Contacts and predicted affinity of a minibinder on a peptidylprolyl isomerase

The most distinctive feature of the site is a phenylalanine exposed on a helical surface, with an arginine on either side and lysines further along. It offers a binder an aromatic ring to cover and positive charges to pair with. The target is a peptidylprolyl isomerase from Bacteroidota, and the sequence shown may be one domain of it. Such enzymes speed the cis–trans isomerization of peptide bonds that precede proline. The binder is a 69-residue minibinder. All structures and outcomes here are computed, not measured: a structure prediction model expects these effects, and real binding may differ.

Target sequence: MKKFLTLMVFMLAIGFSSQDALAQQRPEDTAKMKVAEITETLNLNGEQQRALFRVFVKKEAAYDKQVAGKDLNNASVLAAKKEIDATFEKELKATLTAEQYQKYKATIEK
Starting binder sequence: SMYRIISYRISESKDVEGRPWFNALIEFENDDGETIDYLYDLDEQSTYEDAREFLERQLEAIQAEVNAQ

Backbone model:
Amino acid sequence: MKKFLTLMVFMLAIGFSSQDALAQQRPEDTAKMKVAEITETLNLNGEQQRALFRVFVKKEAAYDKQVAGKDLNNASVLAAKKEIDATFEKELKATLTAEQYQKYKATIEK
Amino acid sequence: SMYRIISYRISESKDVEGRPWFNALIEFENDDGETIDYLYDLDEQSTYEDAREFLERQLEAIQAEVNAQ
């Protein structure tokens, strides 16, 4: 029992390492990559970078659970996507200055 | 249907000023097998171990908050 429990903990640690290798697909890692690029392009400060990460990870996680791999012809899936996109847009505008937001739309979302 | 915590992941990042910051993505599952992710801010913590210990103490309250929505 104790040896098996120790092995389970070790397997979880290995799983974390494997998940870190797969982390390029996880919403928080996708958000980190996108926000790092945006931070450089728009010259964000640390506070904006952290706030923008929360905006992006929320969107990425919601998409992963509610939209990815689902049928957009399903009305509830389409409604979820529209709500996620609307929330993202509102929070993005609230995090960036008006000048930064316009630059984001012109250069990053193209 | 009640949500229960099934896992969490803590991310460590550094901002442009080199300050570490943490956050957790907590996965919940309800009685119907539906899952959601909940983002929890750990910015006040200075190390991964402190962030993990703090989060562990908050999990029950976080679950209650999720189910109150």
């Amino acid at each position: 029992m104790k040896k098996f429990l120790t092995l389970m903990v070790f397997m979880l640690a290995i799983g974390f390492s494997s998940q870190d290798a797969l982390a390029q697909q996880r919403p928080e890692d996708t958000a980190k990559m996108k926000v790092a690029e945006i931070t450089e392009t728009l010259n964000l400060n640390g506070e904006q970078q952290r706030a923008l990460f929360r905006v992006f990870v929320k969107k990425e996680a919601a998409y992963d659970k509610q939209v990815a791999g689902k049928d957009l012809n399903n009305a509830s899936v389409l409604a979820a996507k529209k709500e996620i996109d609307a929330t993202f847009e509102k929070e993005l505008k609230a995090t960036l200055t008006a000048e930064q937001y316009q630059k984001y739309k012109a250069t990053i979302e193209k | 249907s009640m949500y229960r915590i099934i896992s969490y992941r803590i991310s460590e990042s550094k901002d442009v000023e080199g300050r570490p910051w943490f956050n957790a993505l907590i996965e919940f599952e309800n009685d119907d097998g539906e899952t959601i992710d909940y983002l929890y801010d750990l910015d006040e913590q200075s190390t991964y171990e402190d962030a993990r210990e703090f989060l562990e103490r908050q999990l029950e309250a976080i679950q209650a908050e999720v189910n109150a929505q």

Both chains are numbered sequentially. In the starting design, three binder strands and their loops face the target. Binder Trp21 contacts target Arg50 and Phe53, and Asn23 also touches Phe53. Binder Asp15 and Asp43 form salt bridges with target Arg50, Asp41 with Arg54, and Glu27 and Asp37 with Lys65. Binder Arg9 pairs with target Glu28, Leu25 rests against the same residue, and Leu39 covers Arg54 and Val57. This design is the first template, and each variant is compared with the template of the moment.

The variant p.Glu12Pro/Leu25Phe scores below the template. Position 12, on strand 1, keeps its backbone hydrogen bond to target Lys32 as proline. On strand 2, Leu25 touches target Glu28, whereas Phe25 reaches Pro27 and Ala61. Ser11 and Val16 also gain contacts, so the contacts do not explain the drop. The starting design remains the template.

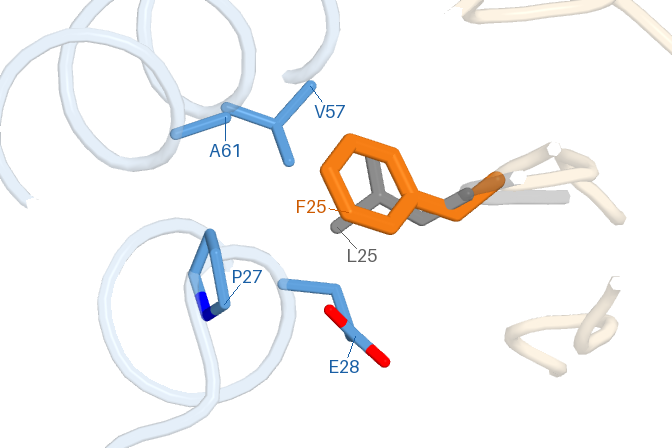
Close-up of p.Leu25Phe near target Pro27, Glu28, Val57 and Ala61, with the old side chain gray, the new one orange and the target's residues blue. Each close-up shows one of several predicted models, with close polar atoms joined by dashes; only those that persist from model to model count as bonds in the text.

The variant p.Glu27Gln/Leu39Asp scores above the template. On strand 2, Gln27 gives up the salt bridge of Glu27 with target Lys65 and keeps only a marginal contact. On strand 3, Leu39 leaves target Arg54 and Val57, and Asp39 contacts Lys58 instead. An acid beside a lysine is a plausible source of the gain, but the two substitutions are not separated. Both are carried forward in the new template.

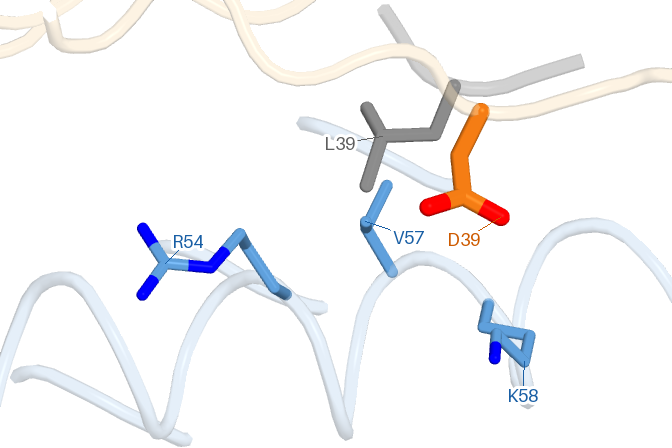
Close-up of p.Leu39Asp with target Arg54, Val57 and Lys58.

For p.Arg9Asn/Lys14Asn/Asp43Lys, predicted affinity falls far below the template, and the model no longer places the binder with confidence. In the template, Arg9 on strand 1 pairs with target Glu28, Lys14 grazes Gln49, and loop residue Asp43 bridges to both Arg50 and Arg54. A likely contributor is Lys43, which would set a positive charge against two arginines. The template is unchanged.

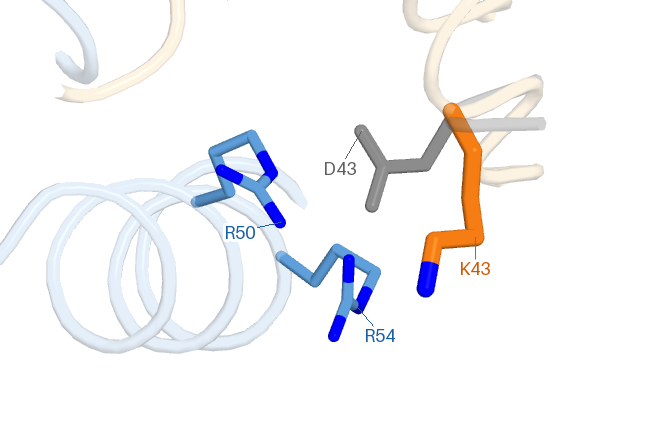
Close-up of p.Asp43Lys, laid onto the earlier design's pose, with target Arg50 and Arg54.

Computed binding goes down sharply with p.Val16Glu/Ile36Phe/Asp41Asn, and again no reliable placement results. Loop residue Val16 normally touches target Thr39 and Asn45 and makes a backbone hydrogen bond to Gln49. On strand 3, Ile36 only grazes Lys65, while Asp41 pairs with Arg54. One plausible cause is a charged glutamate where a small nonpolar side chain had fitted. The template stands.

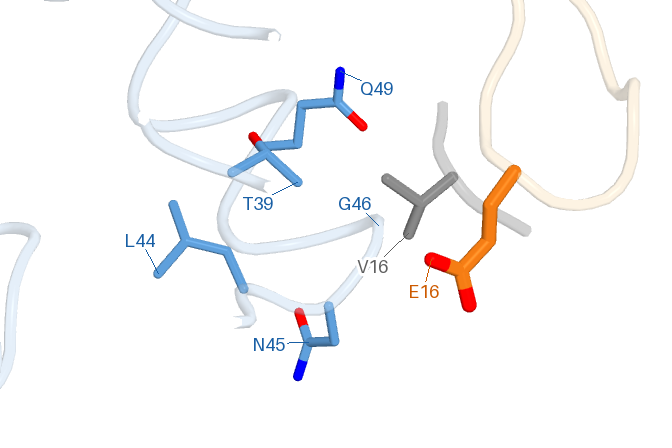
Close-up of p.Val16Glu, laid onto the earlier design's pose, with target Thr39, Leu44, Asn45, Gly46 and Gln49.

The variant p.Asn23Phe/Asp43Asn scores far below the template. On strand 2, Phe23 keeps the contact of Asn23 with target Phe53 and adds Arg54 and Val57. In the loop, Asn43 loses the salt bridges of Asp43 with Arg50 and Arg54, although Asp39 now pairs with Arg54. Contacts by Ser11, Val16 and Arg19 also disappear. The lost charge at position 43 may matter more than the added ring, but the pair is untested singly. The template is kept.

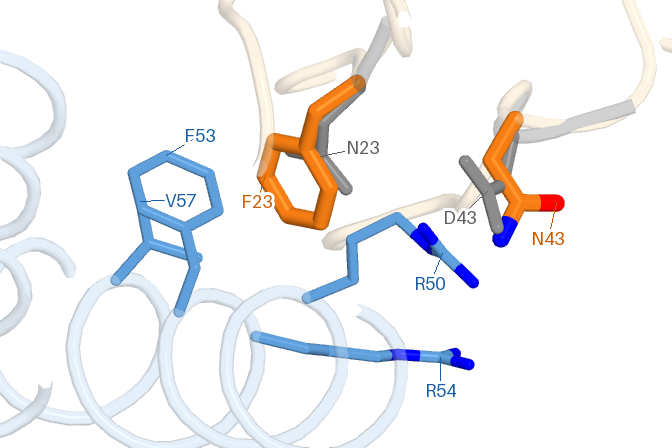
Close-up of p.Asn23Phe/Asp43Asn, with the old binder laid onto the new pose, near target Arg50, Phe53, Arg54 and Val57.

With p.Ile5Val/Trp21Phe/Gln27Glu, predicted affinity rises above the template. Position 5, on strand 1, has no steady target contact in either form. On strand 2, Phe21 keeps the contacts of Trp21 with target Arg50 and Phe53 but drops Gln49, and Glu27 regains the salt bridge with Lys65. That restored charge pair is a reasonable, unproven explanation. All three substitutions enter the new template, which also retains Asp39.

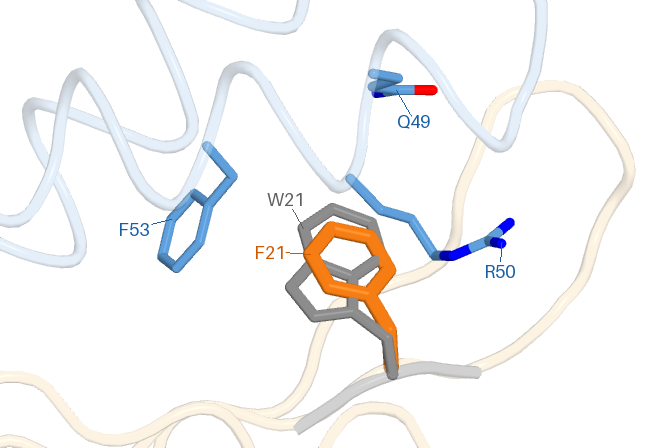
Close-up of p.Trp21Phe with target Gln49, Arg50 and Phe53.

The variant p.Glu17Asp/Asp41Asn scores level with the template. Loop residue 17 sits at the margin, grazing target Asn45 and Gly46 as glutamate and only Gly46 as aspartate. On strand 3, Asn41 still touches Arg54 but lacks the salt bridge of Asp41. The polar side chain may preserve enough of the contact to offset the lost charge. The template does not change.

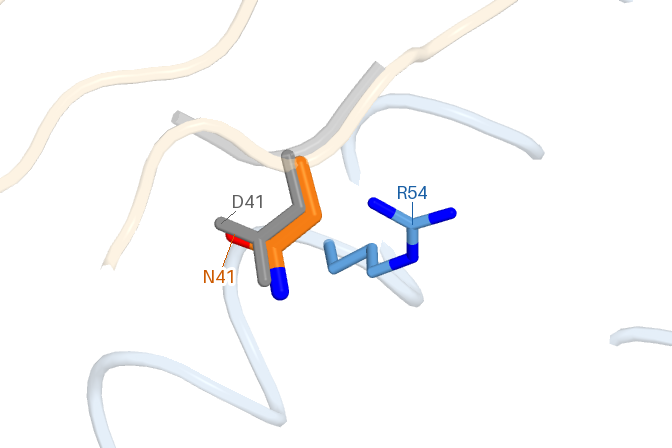
Close-up of p.Asp41Asn with target Arg54.

The variant p.Ser11Asp/Phe21Trp/Phe22Tyr scores far below the template. On strand 1, Asp11 loses the contact of Ser11 with target Glu28. On strand 2, Trp21 reaches Lys32 and Gln49 as well as Arg50 and Phe53, while position 22 has no steady target contact in either form. The binder also shifts on the target, and Arg9 loses its salt bridge with Glu28. Repulsion between Asp11 and Glu28 may contribute. The template is retained.

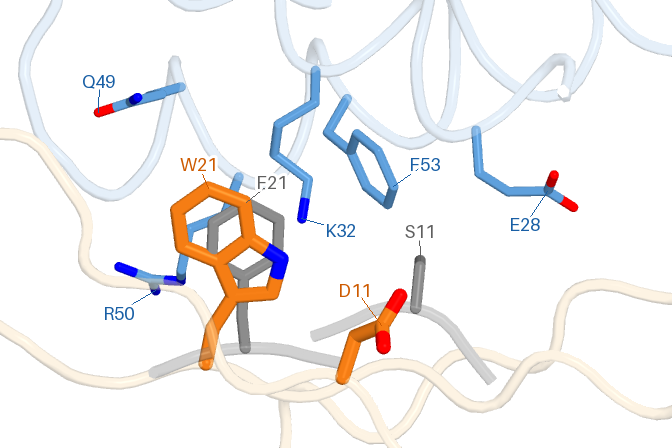
Close-up of p.Ser11Asp/Phe21Trp with target Glu28, Lys32, Gln49, Arg50 and Phe53.

For p.Asp15Gly/Asp39Asn, computed binding goes down by a wide margin, with no dependable placement. Strand 1 residue Asp15 contacts target Gly46 and forms a salt bridge with Arg50; strand 3 residue Asp39 touches Lys58. Both substitutions remove a negative charge near a basic residue, which probably weakens the predicted fit. The template stays as it is.

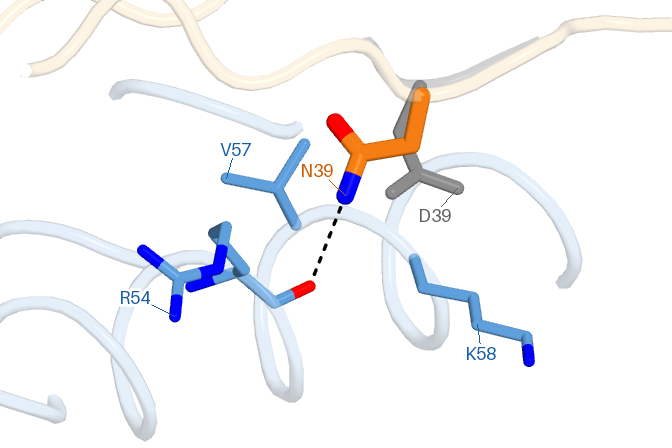
Close-up of p.Asp39Asn with target Arg54, Val57 and Lys58.

The variant p.Arg19Glu/Asp41Glu scores below the template. On strand 2, Arg19 lies close to target Arg50 despite their like charges, and Glu19 makes no steady contact. On strand 3, Glu41 keeps both the contact and the salt bridge of Asp41 with Arg54. Removing a like-charge neighbor might be expected to help, so the contacts leave this result unexplained. The template holds.

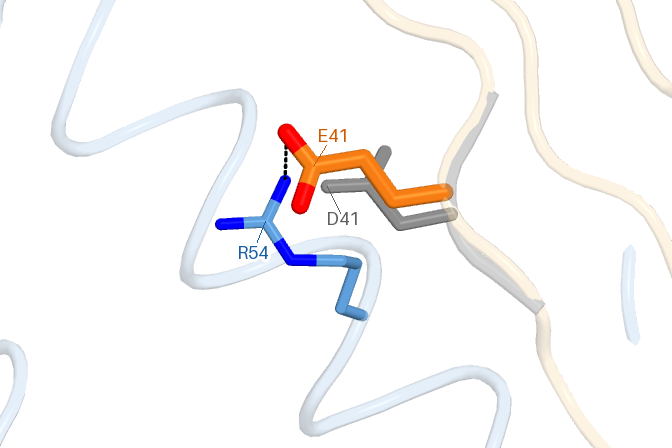
Close-up of p.Asp41Glu with target Arg54.

Predicted affinity falls with p.Glu27Trp/Asp37Asn. Trp27, on strand 2, has no steady contact where Glu27 pairs with target Lys65. On strand 3, Asn37 gives up its own salt bridge with Lys65, touching Ala61 and using its side chain to hydrogen-bond that residue's backbone. Losing two negative charges near one lysine is the likely reason. The template is not replaced.

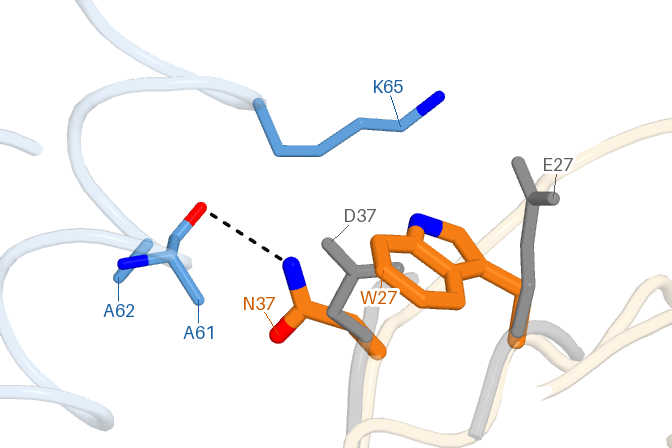
Close-up of p.Glu27Trp/Asp37Asn with target Ala61, Ala62 and Lys65.

The variant p.Glu17Gln/Asp41Tyr/Asp43Asn scores below the template. Gln17 remains marginal, grazing target Gly46. Tyr41 still contacts Arg54 but without the salt bridge of Asp41, and Asn43 merely grazes Arg50, where Asp43 forms a salt bridge. The loss of two acids facing arginines is a plausible cause, though the substitutions are not separated. The template carries on.

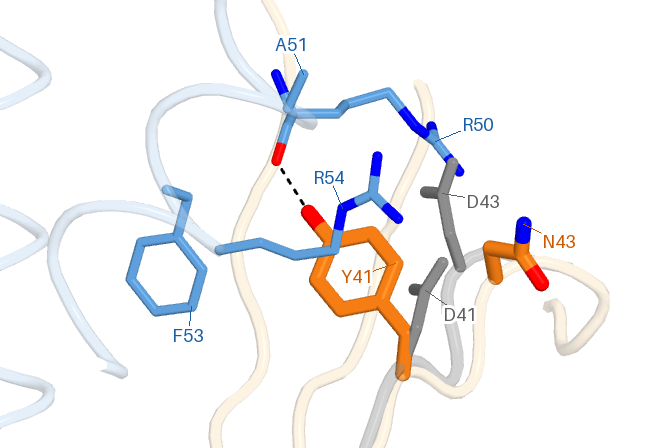
Close-up of p.Asp41Tyr/Asp43Asn with target Arg50, Ala51, Phe53 and Arg54.

Computed binding drops far below the template for p.Ser11Asn/Asn23Val/Leu25Tyr, and the binder's position becomes uncertain. In the template, Ser11 touches target Glu28, Asn23 touches Phe53, and Leu25 spans Glu28, Val57 and Ala61. The larger, more polar tyrosine may suit that last patch poorly, but no single substitution can be blamed. The template persists.

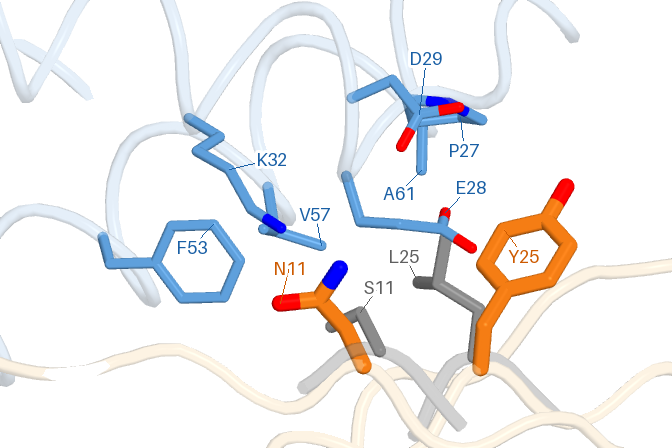
Close-up of p.Ser11Asn/Leu25Tyr with target Pro27, Glu28, Asp29, Lys32, Phe53, Val57 and Ala61.

The variant p.Arg9Glu/Phe21Arg/Asp43Val scores far below the template, without a trustworthy placement. Arg9 pairs with target Glu28, Phe21 covers Arg50 and Phe53, and Asp43 pairs with Arg50. Like charges offer a probable reason: Glu9 would face Glu28, and Arg21 would face Arg50. The template is unaffected.

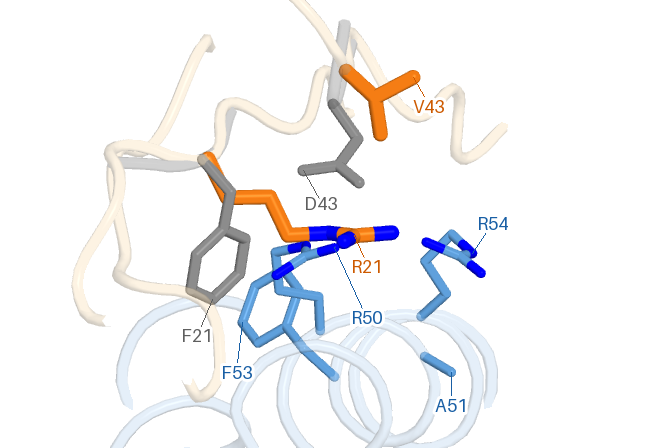
Close-up of p.Phe21Arg/Asp43Val, laid onto the earlier design's pose, with target Arg50, Ala51, Phe53 and Arg54.

The variant p.Lys14Tyr/Arg19Glu/Ile36Val scores below the template. Tyr14 grazes target Gln49 just as Lys14 does, and Val36 grazes Lys65 as Ile36 does. The visible change is at position 19, where glutamate loses the closeness of arginine to Arg50. Why that should cost anything is not evident from the contacts. The template stays in place.

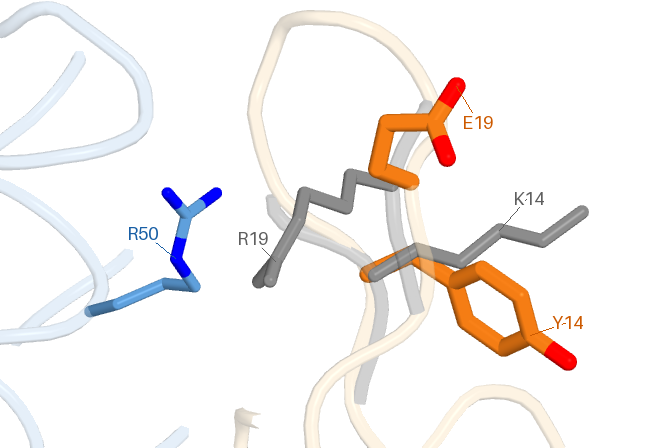
Close-up of p.Lys14Tyr/Arg19Glu with target Arg50.

With p.Asp39Leu/Asp41Asn, computed binding is essentially unchanged. Leu39 leaves target Lys58 and returns to Arg54 and Val57, while Asn41 touches Arg54 without a salt bridge. Arg9, Glu17 and Asn23 gain contacts, and Leu25 loses Ala61. The nonpolar contacts of leucine may compensate for the lost charges. The template is left as it was.

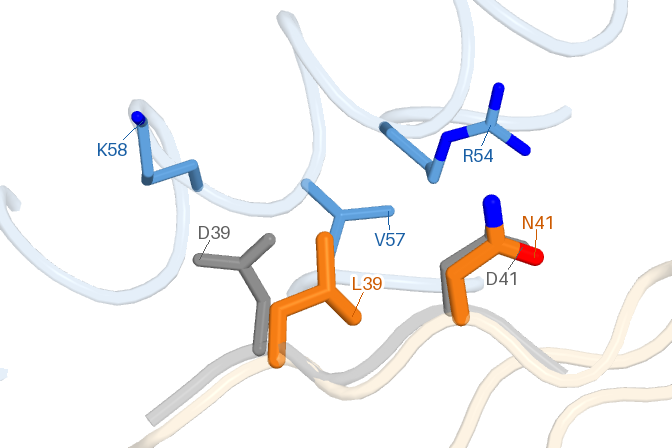
Close-up of p.Asp39Leu/Asp41Asn with target Arg54, Val57 and Lys58.

Predicted affinity falls steeply for p.Lys14Asn/Asp15Ser/Asp37Ser, and the model cannot place the binder securely. Lys14 only grazes target Gln49, but Asp15 pairs with Arg50 and Asp37 with Lys65. Serine carries no charge to maintain either salt bridge, a likely reason for the fall. The template remains.

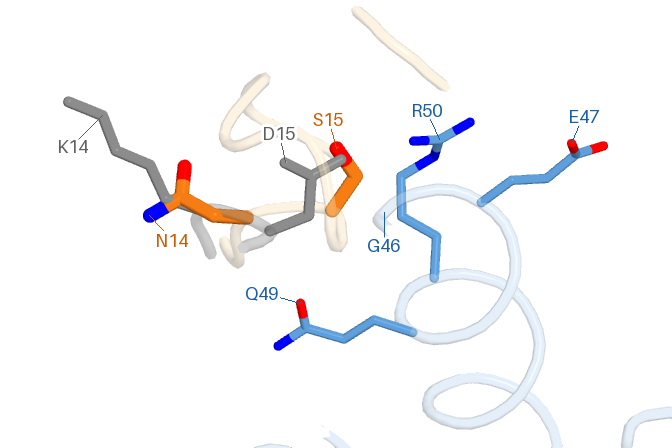
Close-up of p.Lys14Asn/Asp15Ser, laid onto the earlier design's pose, with target Gly46, Glu47, Gln49 and Arg50.

The variant p.Asp15His/Leu25Tyr scores far below the template, and its placement is unreliable. His15 replaces the acid that pairs with target Arg50, and Tyr25 replaces the leucine that touches Glu28, Val57 and Ala61. Loss of the negative charge at position 15 is a reasonable suspect, but the tyrosine may share the blame. The template endures.

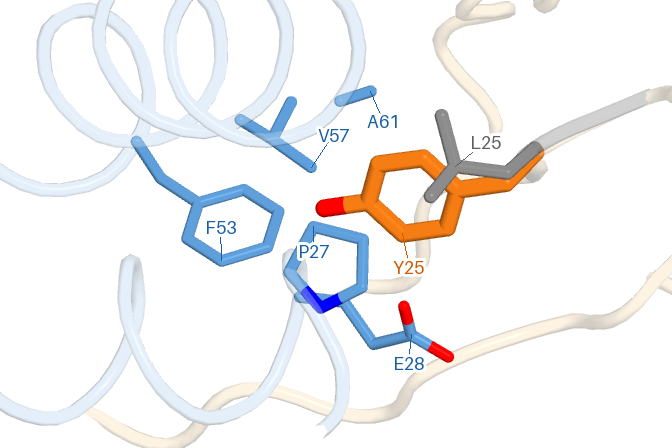
Close-up of p.Leu25Tyr, laid onto the earlier design's pose, with target Pro27, Glu28, Phe53, Val57 and Ala61.

The variant p.Arg19Leu/Ile36Thr scores below the template. Leu19 makes no steady contact where Arg19 lies near target Arg50, and Thr36 loses the slight touch of Ile36 on Lys65. These small changes do not clearly account for the result. The template is kept.

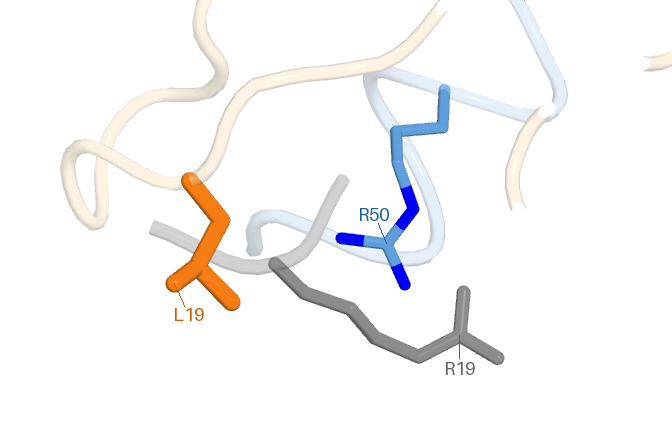
Close-up of p.Arg19Leu with target Arg50.

The best design overall is the template set by p.Ile5Val/Trp21Phe/Gln27Glu. Relative to the start it carries p.Ile5Val/Trp21Phe/Leu39Asp, with Glu27 restored, and its computed binding is far above that of the starting design.

Best binder sequence: SMYRVISYRISESKDVEGRPFFNALIEFENDDGETIDYDYDLDEQSTYEDAREFLERQLEAIQAEVNAQ

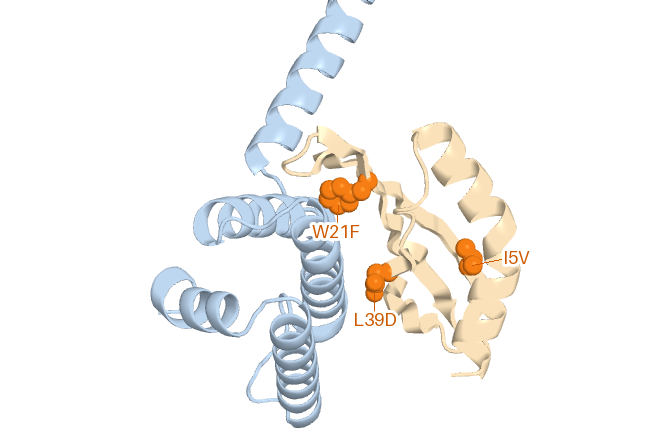
The whole final complex, with the target pale blue, the binder pale orange and the side chains that differ from the start shown as orange spheres.

The predictions favor a binder that sets acids against this target's basic surface. Asp15 and Asp43 face target Arg50, and Glu27 and Asp37 face Lys65. Every replacement of Asp15, Asp37 or Asp43 scores lower, always alongside other substitutions. Glu27 is less clear-cut: glutamine appears in one improved variant, and the return to glutamate in another. Asp41 is more forgiving, since asparagine there twice leaves the score level, despite losing the salt bridge with Arg54.

Around target Phe53, an aromatic side chain at position 21 is favored, with phenylalanine in the best design and arginine in a much poorer variant. Asn23 and Leu25 are best left alone: larger aromatic rings at either position, and valine at 23, accompany losses. Position 39 accepts aspartate or leucine in different contexts, so its own contribution is unsettled.

At the edge of the site, the predictions favor Arg9 opposite target Glu28, a small uncharged Ser11 beside it, and nonpolar Val16 near Thr39 and Asn45. Arg19 is also worth keeping, though the contacts do not say why. What to avoid is a positive charge facing Arg50 and Arg54, a negative one facing Glu28, and the removal of several acids at once. Because every variant combines substitutions, these preferences are starting points for single-substitution tests.